# Editing a Nanobody Against a GIY-YIG Domain Protein

The target is a GIY-YIG domain-containing protein from the bacterial candidate phyla, possibly represented here by a single domain.

Target sequence: MYNIYVLISLSDFRLYIGISEDVDKRLNQHNSGYVLATKNRRPFKLLYYECYSELSDAKRREKYLKGGKGHNELKIQIQDALIKNNYKFI

Starting nanobody (VHH) sequence: EVQLVESGGGLVQPGGSLTLSCAASGFTFGTYFSAWYRQAPGKKRELVAGVLADGIKYYMDSVKGRFTISRDNAKNSVYLQMNSLRAEDTAVYYCAAIGLRPYGNYYWGQGTLVTVSS

The site centers on a target strand running from Phe44 to Tyr49 and the preceding loop residues, Arg42 and Pro43. Around them lie the target's Leu10, Ser11 and Phe13, and helical surfaces bearing Asp24, Leu27, Asn31, Ser32, Lys84 and Asn85. The binder meets this site with all three CDR loops and part of its framework.

Residues are numbered sequentially along each chain, without an antibody numbering scheme. All structures and binding effects described here are computed, not measured.

## Step 1: R101P

Arg101, in the binder's CDR3, forms a salt bridge with target Asp24, rests against Leu27 and hydrogen-bonds through its backbone to Lys45. The R101P variant is predicted to perform far worse than the starting design.

No reliable bound arrangement emerges. Proline removes the charge and the backbone NH and restricts the loop's shape, any of which could contribute. Arg101 stays.

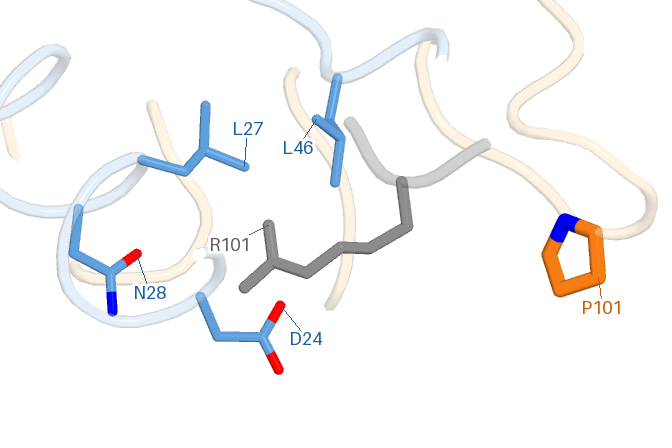
R101P, overlaid on the earlier design's pose, with the old side chain in gray, the new one in orange and target Asp24, Leu27, Asn28 and Leu46 in blue. Only one of the repeated predictions is pictured each time, with dashes for its possible hydrogen bonds; the discussion ignores those that don't recur across predictions.

## Step 2: P102L

Pro102 of CDR3 touches only Leu46 on the target. Following P102L, predicted affinity increases relative to the starting design.

Leucine keeps that contact and also reaches target Leu47 and Tyr49, so it probably covers more of the strand's hydrophobic surface. The edit is carried forward.

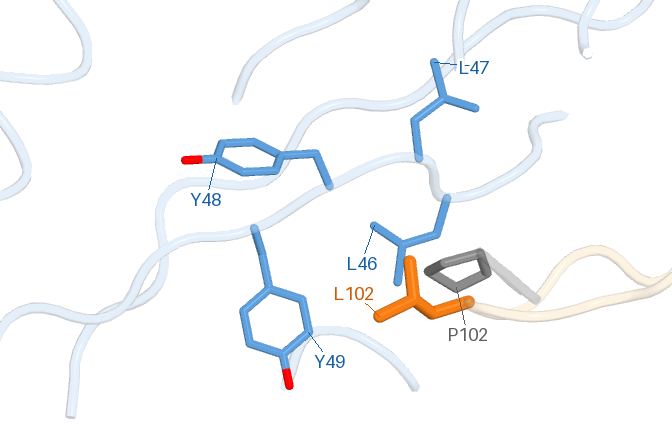
P102L beside target Leu46, Leu47, Tyr48 and Tyr49.

## Step 3: Y106N

In the best design so far, Tyr106 of CDR3 lies against target Lys45, Lys84 and Asn85. After Y106N, the computed affinity is higher.

Asparagine hydrogen-bonds to the target's Lys45 and Asn85 and to the backbone of Lys84. A compact amide, able both to donate and to accept hydrogen bonds, seems to suit this polar patch better than a large ring. The edit is kept.

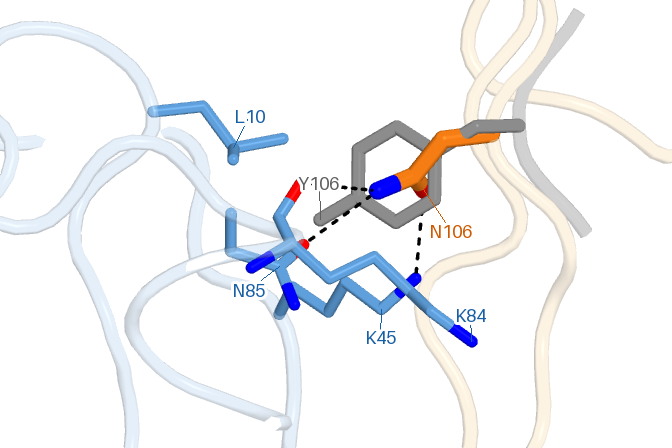
Y106N among target Leu10, Lys45, Lys84 and Asn85.

## Step 4: Y58F/L100I

Tyr58 of CDR2 contacts target Arg42 and Pro43 and hydrogen-bonds to the backbone of Asn31. Leu100 of CDR3 leans on target Lys45 and shares a backbone hydrogen bond with Leu46. The Y58F/L100I variant is predicted to outperform the best design so far.

Phe58 gives up the hydrogen bond but keeps both ring contacts. Ile100 adds target Leu27, and the binder's Leu52 now reaches target Pro43. Better nonpolar packing may be responsible, though neither edit can be credited alone. Both are carried forward.

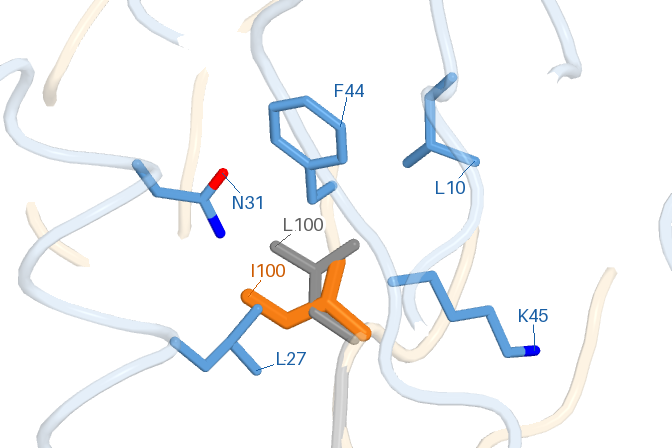
L100I with nearby target residues, including Leu27, Phe44 and Lys45.

## Step 5: I100L/Y103G

The binder's Ile100 touches target Leu27 and Lys45 and bonds to the Leu46 backbone, while Tyr103 of CDR3 has no stable partner on the target. With I100L/Y103G, modelled affinity increases over the best design so far.

The restored leucine keeps the backbone bond, but the two contacts gained in step 4 disappear, and Gly103 only grazes target Lys84. The contacts do not explain the gain; glycine may let the loop bend more comfortably. Both edits are kept.

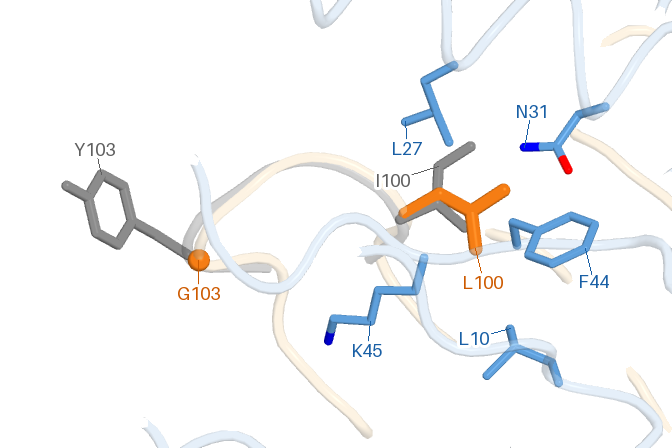
I100L/Y103G with target residues including Leu27, Phe44 and Lys45.

## Step 6: L102F

The binder's Leu102 sits against target Leu46, Leu47 and Tyr49. After L102F, the expected affinity is about the same.

The ring keeps these contacts and adds target Tyr48. Leucine apparently supplies most of the useful hydrophobic coverage already, and it stays.

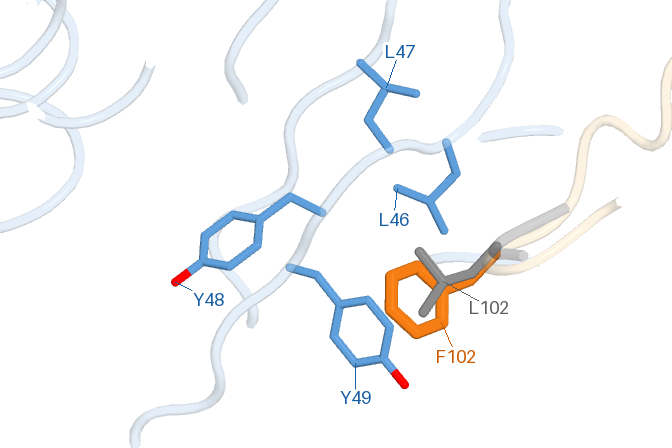
L102F along the target strand from Leu46 to Tyr49.

## Step 7: F58V/N106H

The binder's Phe58 covers target Arg42 and Pro43, and its Asn106 bonds to target Lys45, Asn85 and the Lys84 backbone. The F58V/N106H variant is predicted to perform worse than the best design so far.

Val58 falls short of Pro43. His106 still bonds to Lys45 and Asn85 but loses the Lys84 backbone. Either loss could matter, and neither edit is kept.

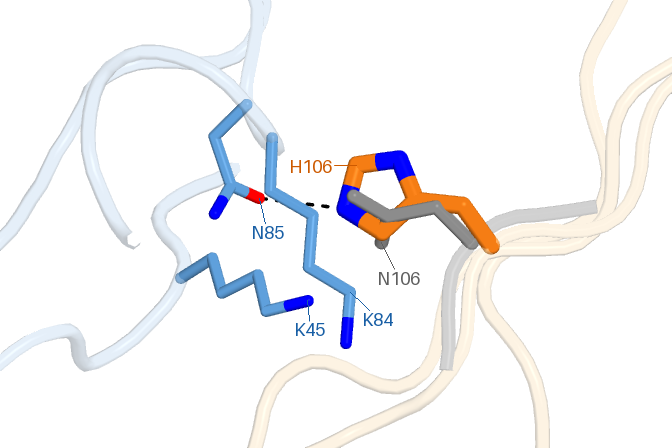
N106H beside target Lys45, Lys84 and Asn85.

## Step 8: F29L/N105R

Phe29 of CDR1 makes no lasting target contact, and Asn105 of CDR3 only brushes target Lys45 and Lys84. Following F29L/N105R, predicted affinity is roughly maintained.

Leu29 remains out of contact and Arg105 just skims Lys45, which suggests that both positions are peripheral. The edits are set aside.

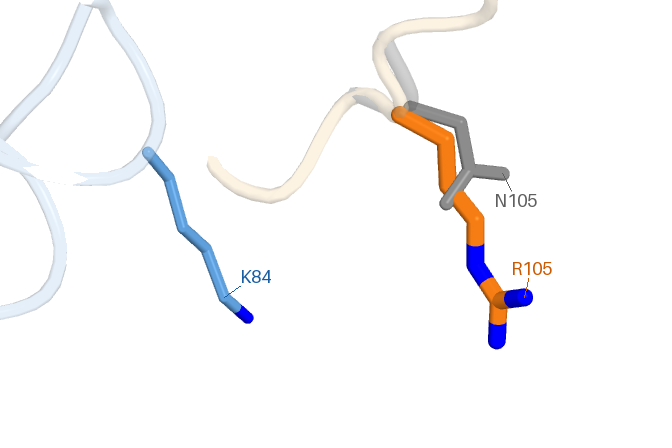
N105R near target Lys84.

## Step 9: F58H/N106S

These edits replace the binder's Phe58, which lies on target Arg42 and Pro43, and its Asn106, which links target Lys45, Lys84 and Asn85. After F58H/N106S, the computed affinity is lower.

His58 retains only Arg42, and Ser106 bonds only to Lys45. A more polar ring may suit Pro43 poorly, and serine may be too short to span its patch, but the effects cannot be separated. Both edits are dropped.

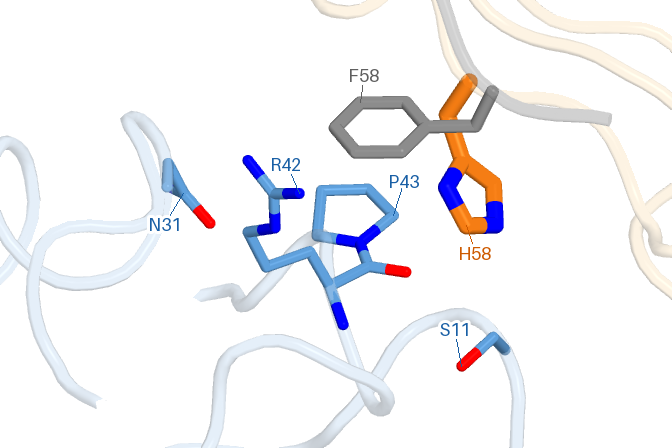
F58H among target Ser11, Asn31, Arg42 and Pro43.

## Step 10: I56P/N106H

Ile56 of CDR2 touches target Ser32, while the binder's Asn106 bonds to target Lys45, Lys84 and Asn85. The I56P/N106H variant is predicted to fare far worse than the best design so far.

Pro56 has no persistent target contact, and His106 again misses the Lys84 backbone. The drop exceeds that in step 7, which also includes N106H, so proline may be distorting CDR2, although I56P is not tested alone. Neither edit is kept.

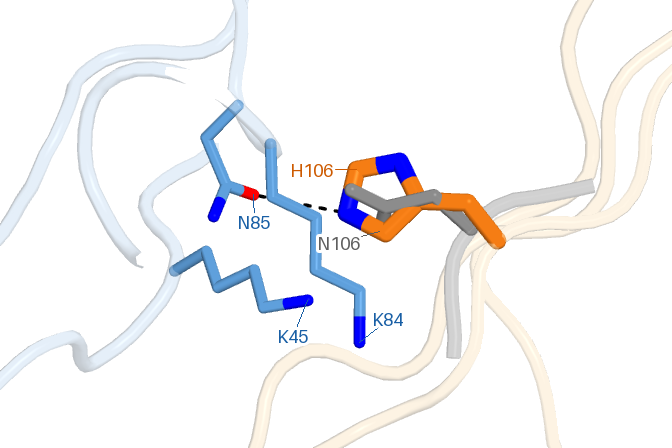
N106H with target Lys45, Lys84 and Asn85.

## Step 11: G99Q

Gly99 of CDR3 hydrogen-bonds through its backbone to target Lys45. Following G99Q, modelled affinity is essentially maintained.

Glutamine preserves the bond, and its side chain adds no contact, so the main chain appears to do the work here. Gly99 stays.

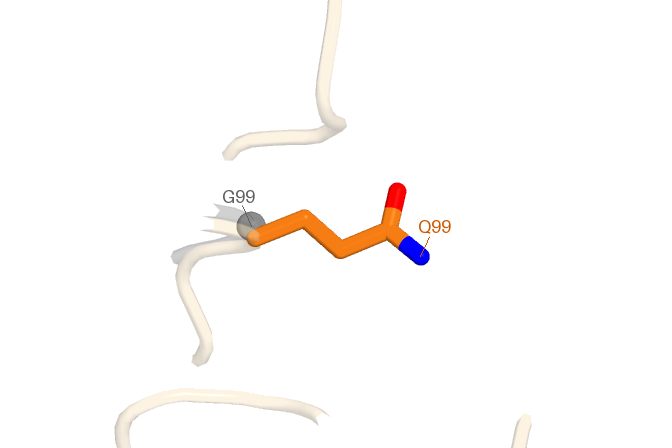
G99Q, with no target residue near enough to be drawn.

## Step 12: I98W

Ile98 of CDR3 rests on target Leu10. After I98W, the predicted affinity is about the same.

Tryptophan touches Leu10 and extends to target Phe13 and Asn85. The wider contact brings no clear benefit, perhaps because accommodating the bulky ring has its own cost. Ile98 is retained.

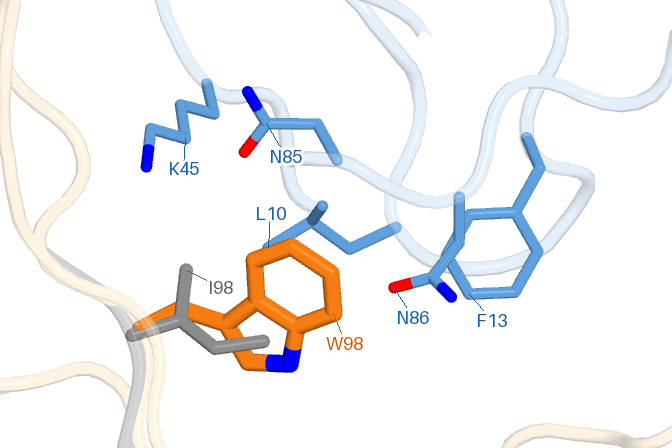
I98W with target residues including Leu10, Phe13 and Asn85.

## Step 13: F58W

The binder's Phe58 spans target Arg42 and Pro43. The F58W variant is expected to bind more weakly than the best design so far.

Tryptophan keeps Arg42, hydrogen-bonds to its backbone and gains target Ser11, but it leaves Pro43. The new interactions apparently fail to replace the fit against the proline ring. The edit is dropped.

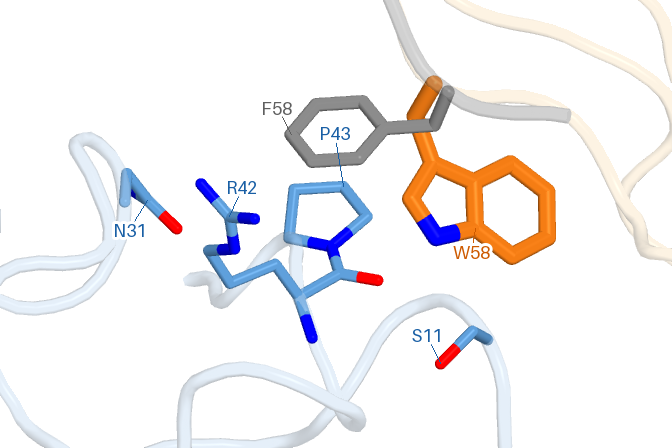
F58W among target Ser11, Asn31, Arg42 and Pro43.

## Step 14: F58L

This edit removes the aromatic ring with which the binder's Phe58 meets target Arg42 and Pro43. Following F58L, computed affinity holds at about the level of the best design so far.

Leucine keeps both contacts, although the binder's Phe33 loses target Leu10. Valine, histidine and tryptophan all miss Pro43 and all occur in poorer variants, so nonpolar contact with it seems more important than aromaticity. Phe58 stays.

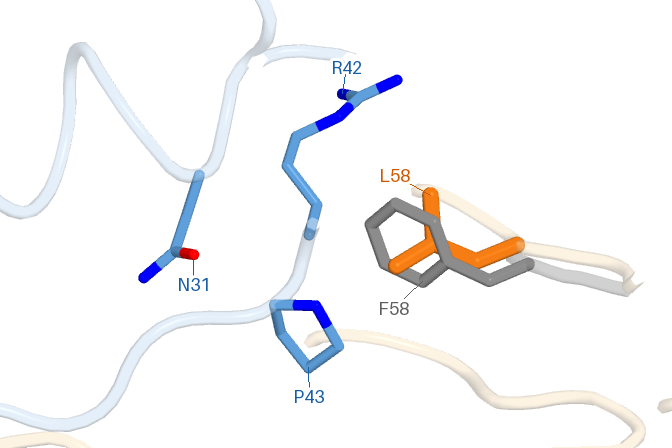
F58L beside target Asn31, Arg42 and Pro43.

## Step 15: A53E

Ala53 of CDR2 has no consistent contact with the target. After A53E, the expected affinity is much the same.

Glutamate finds no partner either, so its charge probably remains in solvent. The edit is not carried forward.

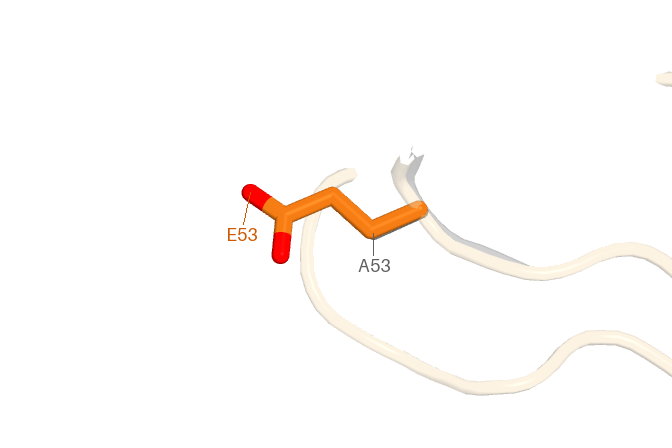
A53E, with no target residue close enough to appear.

## Step 16: L52F

Leu52 of CDR2 lies against target Asn31. The L52F variant is predicted to perform worse than the best design so far.

Phe52 keeps Asn31 and reaches target Pro43, but the binder's Phe58 loses Pro43 and its Phe33 loses target Leu10. The larger ring probably crowds its neighbors, gaining a contact at their expense. Leu52 stays.

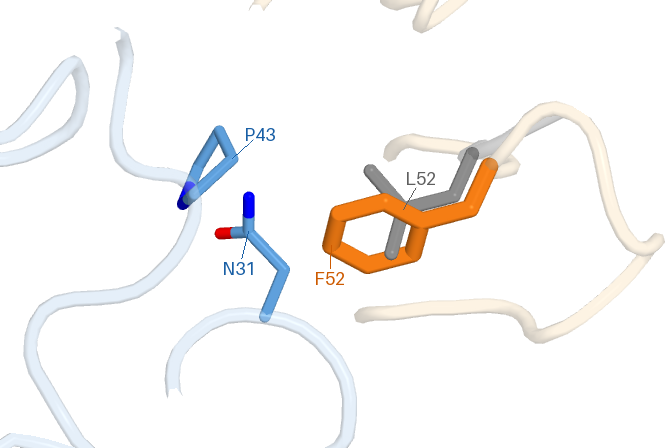
L52F beside target Asn31 and Pro43.

## Step 17: G104Y

Gly104 of CDR3 makes a backbone hydrogen bond to target Lys45. Following G104Y, modelled affinity decreases.

That bond survives, but tyrosine adds no contact, and the binder's Asn106 loses its bond to the target's Lys84 backbone. Glycine may permit a loop shape that positions Asn106 well, and it is retained.

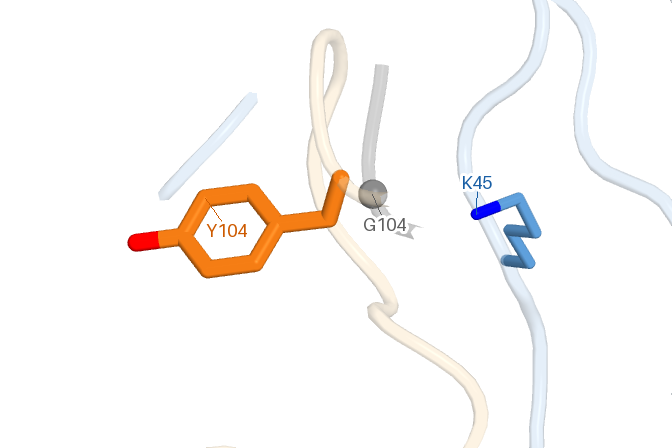
G104Y near target Lys45.

## Step 18: N105D

The binder's Asn105 makes only glancing contact with target Lys45 and Lys84. After N105D, the predicted affinity is about the same.

Aspartate merely brushes Lys45 and forms no salt bridge. Together with step 8, this suggests that charge matters little here despite the nearby lysines. Asn105 stays.

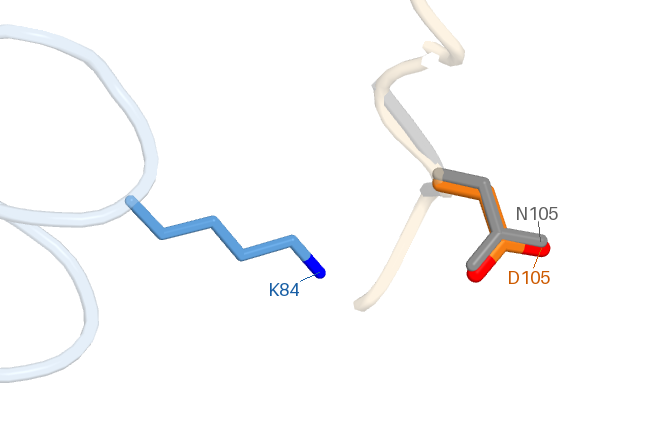
N105D near target Lys84.

## Step 19: F33E/G104Y

Phe33 of CDR1 contacts target Leu10 and Pro43, and the binder's Gly104 bonds through its backbone to target Lys45. The F33E/G104Y variant is predicted to perform far worse than the best design so far.

Glu33 holds neither contact. Tyr104 keeps its bond, but the binder's Asn106 again loses target Lys84, while its Leu100 gains target Pro43. Since G104Y alone costs less, F33E likely adds to the damage by placing a charge against nonpolar surface. Neither edit is kept.

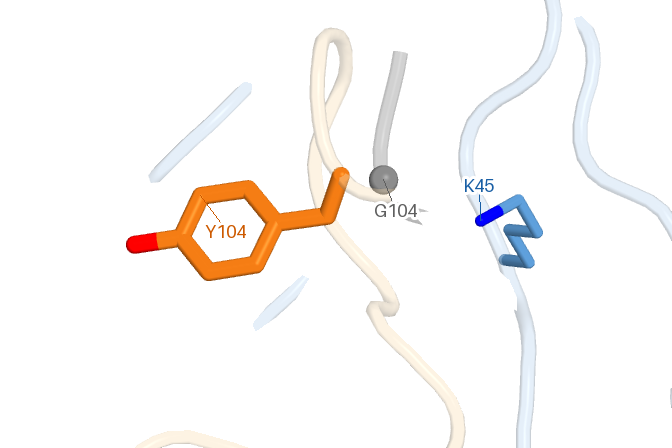
G104Y beside target Lys45.

## The best design and what the target favors

The best design overall comes from step 5 and differs from the start by Y58F/P102L/Y103G/N106 in place of Tyr106, that is, Y58F/P102L/Y103G/Y106N. It is predicted to bind far better than the start, and its interface is modelled with confidence.

Final sequence: EVQLVESGGGLVQPGGSLTLSCAASGFTFGTYFSAWYRQAPGKKRELVAGVLADGIKFYMDSVKGRFTISRDNAKNSVYLQMNSLRAEDTAVYYCAAIGLRLGGNNYWGQGTLVTVSS

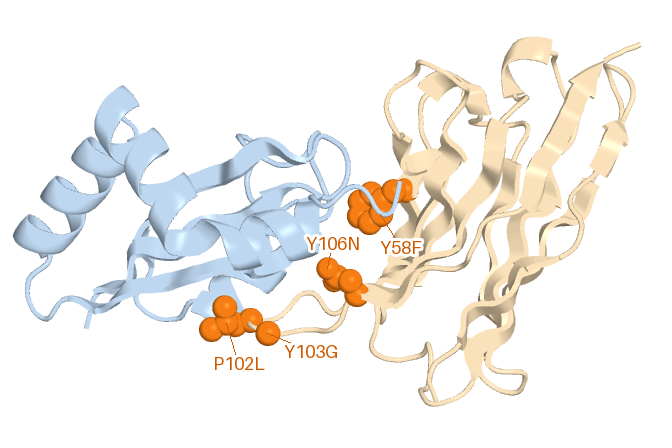
The final complex, with the target in pale blue, the binder in pale orange and the side chains that differ from the start as orange spheres.

The predictions favor a CDR3 that holds the target strand through backbone hydrogen bonds, from binder positions 99 and 104 to Lys45 and from position 100 to Leu46. They favor a hydrophobic side chain, leucine or phenylalanine, at binder position 102, and asparagine at 106 to link target Lys45, Lys84 and Asn85. Glycine is preferred to tyrosine at binder position 104, and possibly at 103, where the edit is never isolated.

Around target Pro43, the predictions favor nonpolar binder residues of fitting size: phenylalanine at 33, phenylalanine or leucine at 58, and leucine at 52. The binder's Ile56 and Ile98 meet target Ser32 and Leu10, respectively. Its framework residues Tyr37 and Leu47, left unedited, complete the contact with target Leu10, Ser11 and Phe13.

The predictions disfavor proline at binder position 101, even though Arg101 is not among the final design's steady contacts, as well as added bulk at 52, 58 or 104. Judging from paired edits, glutamate at 33 and proline at 56 are probably also best avoided. Larger side chains at 98, 99 and 102, or charges at 53 and 105, are tolerated but bring no predicted gain.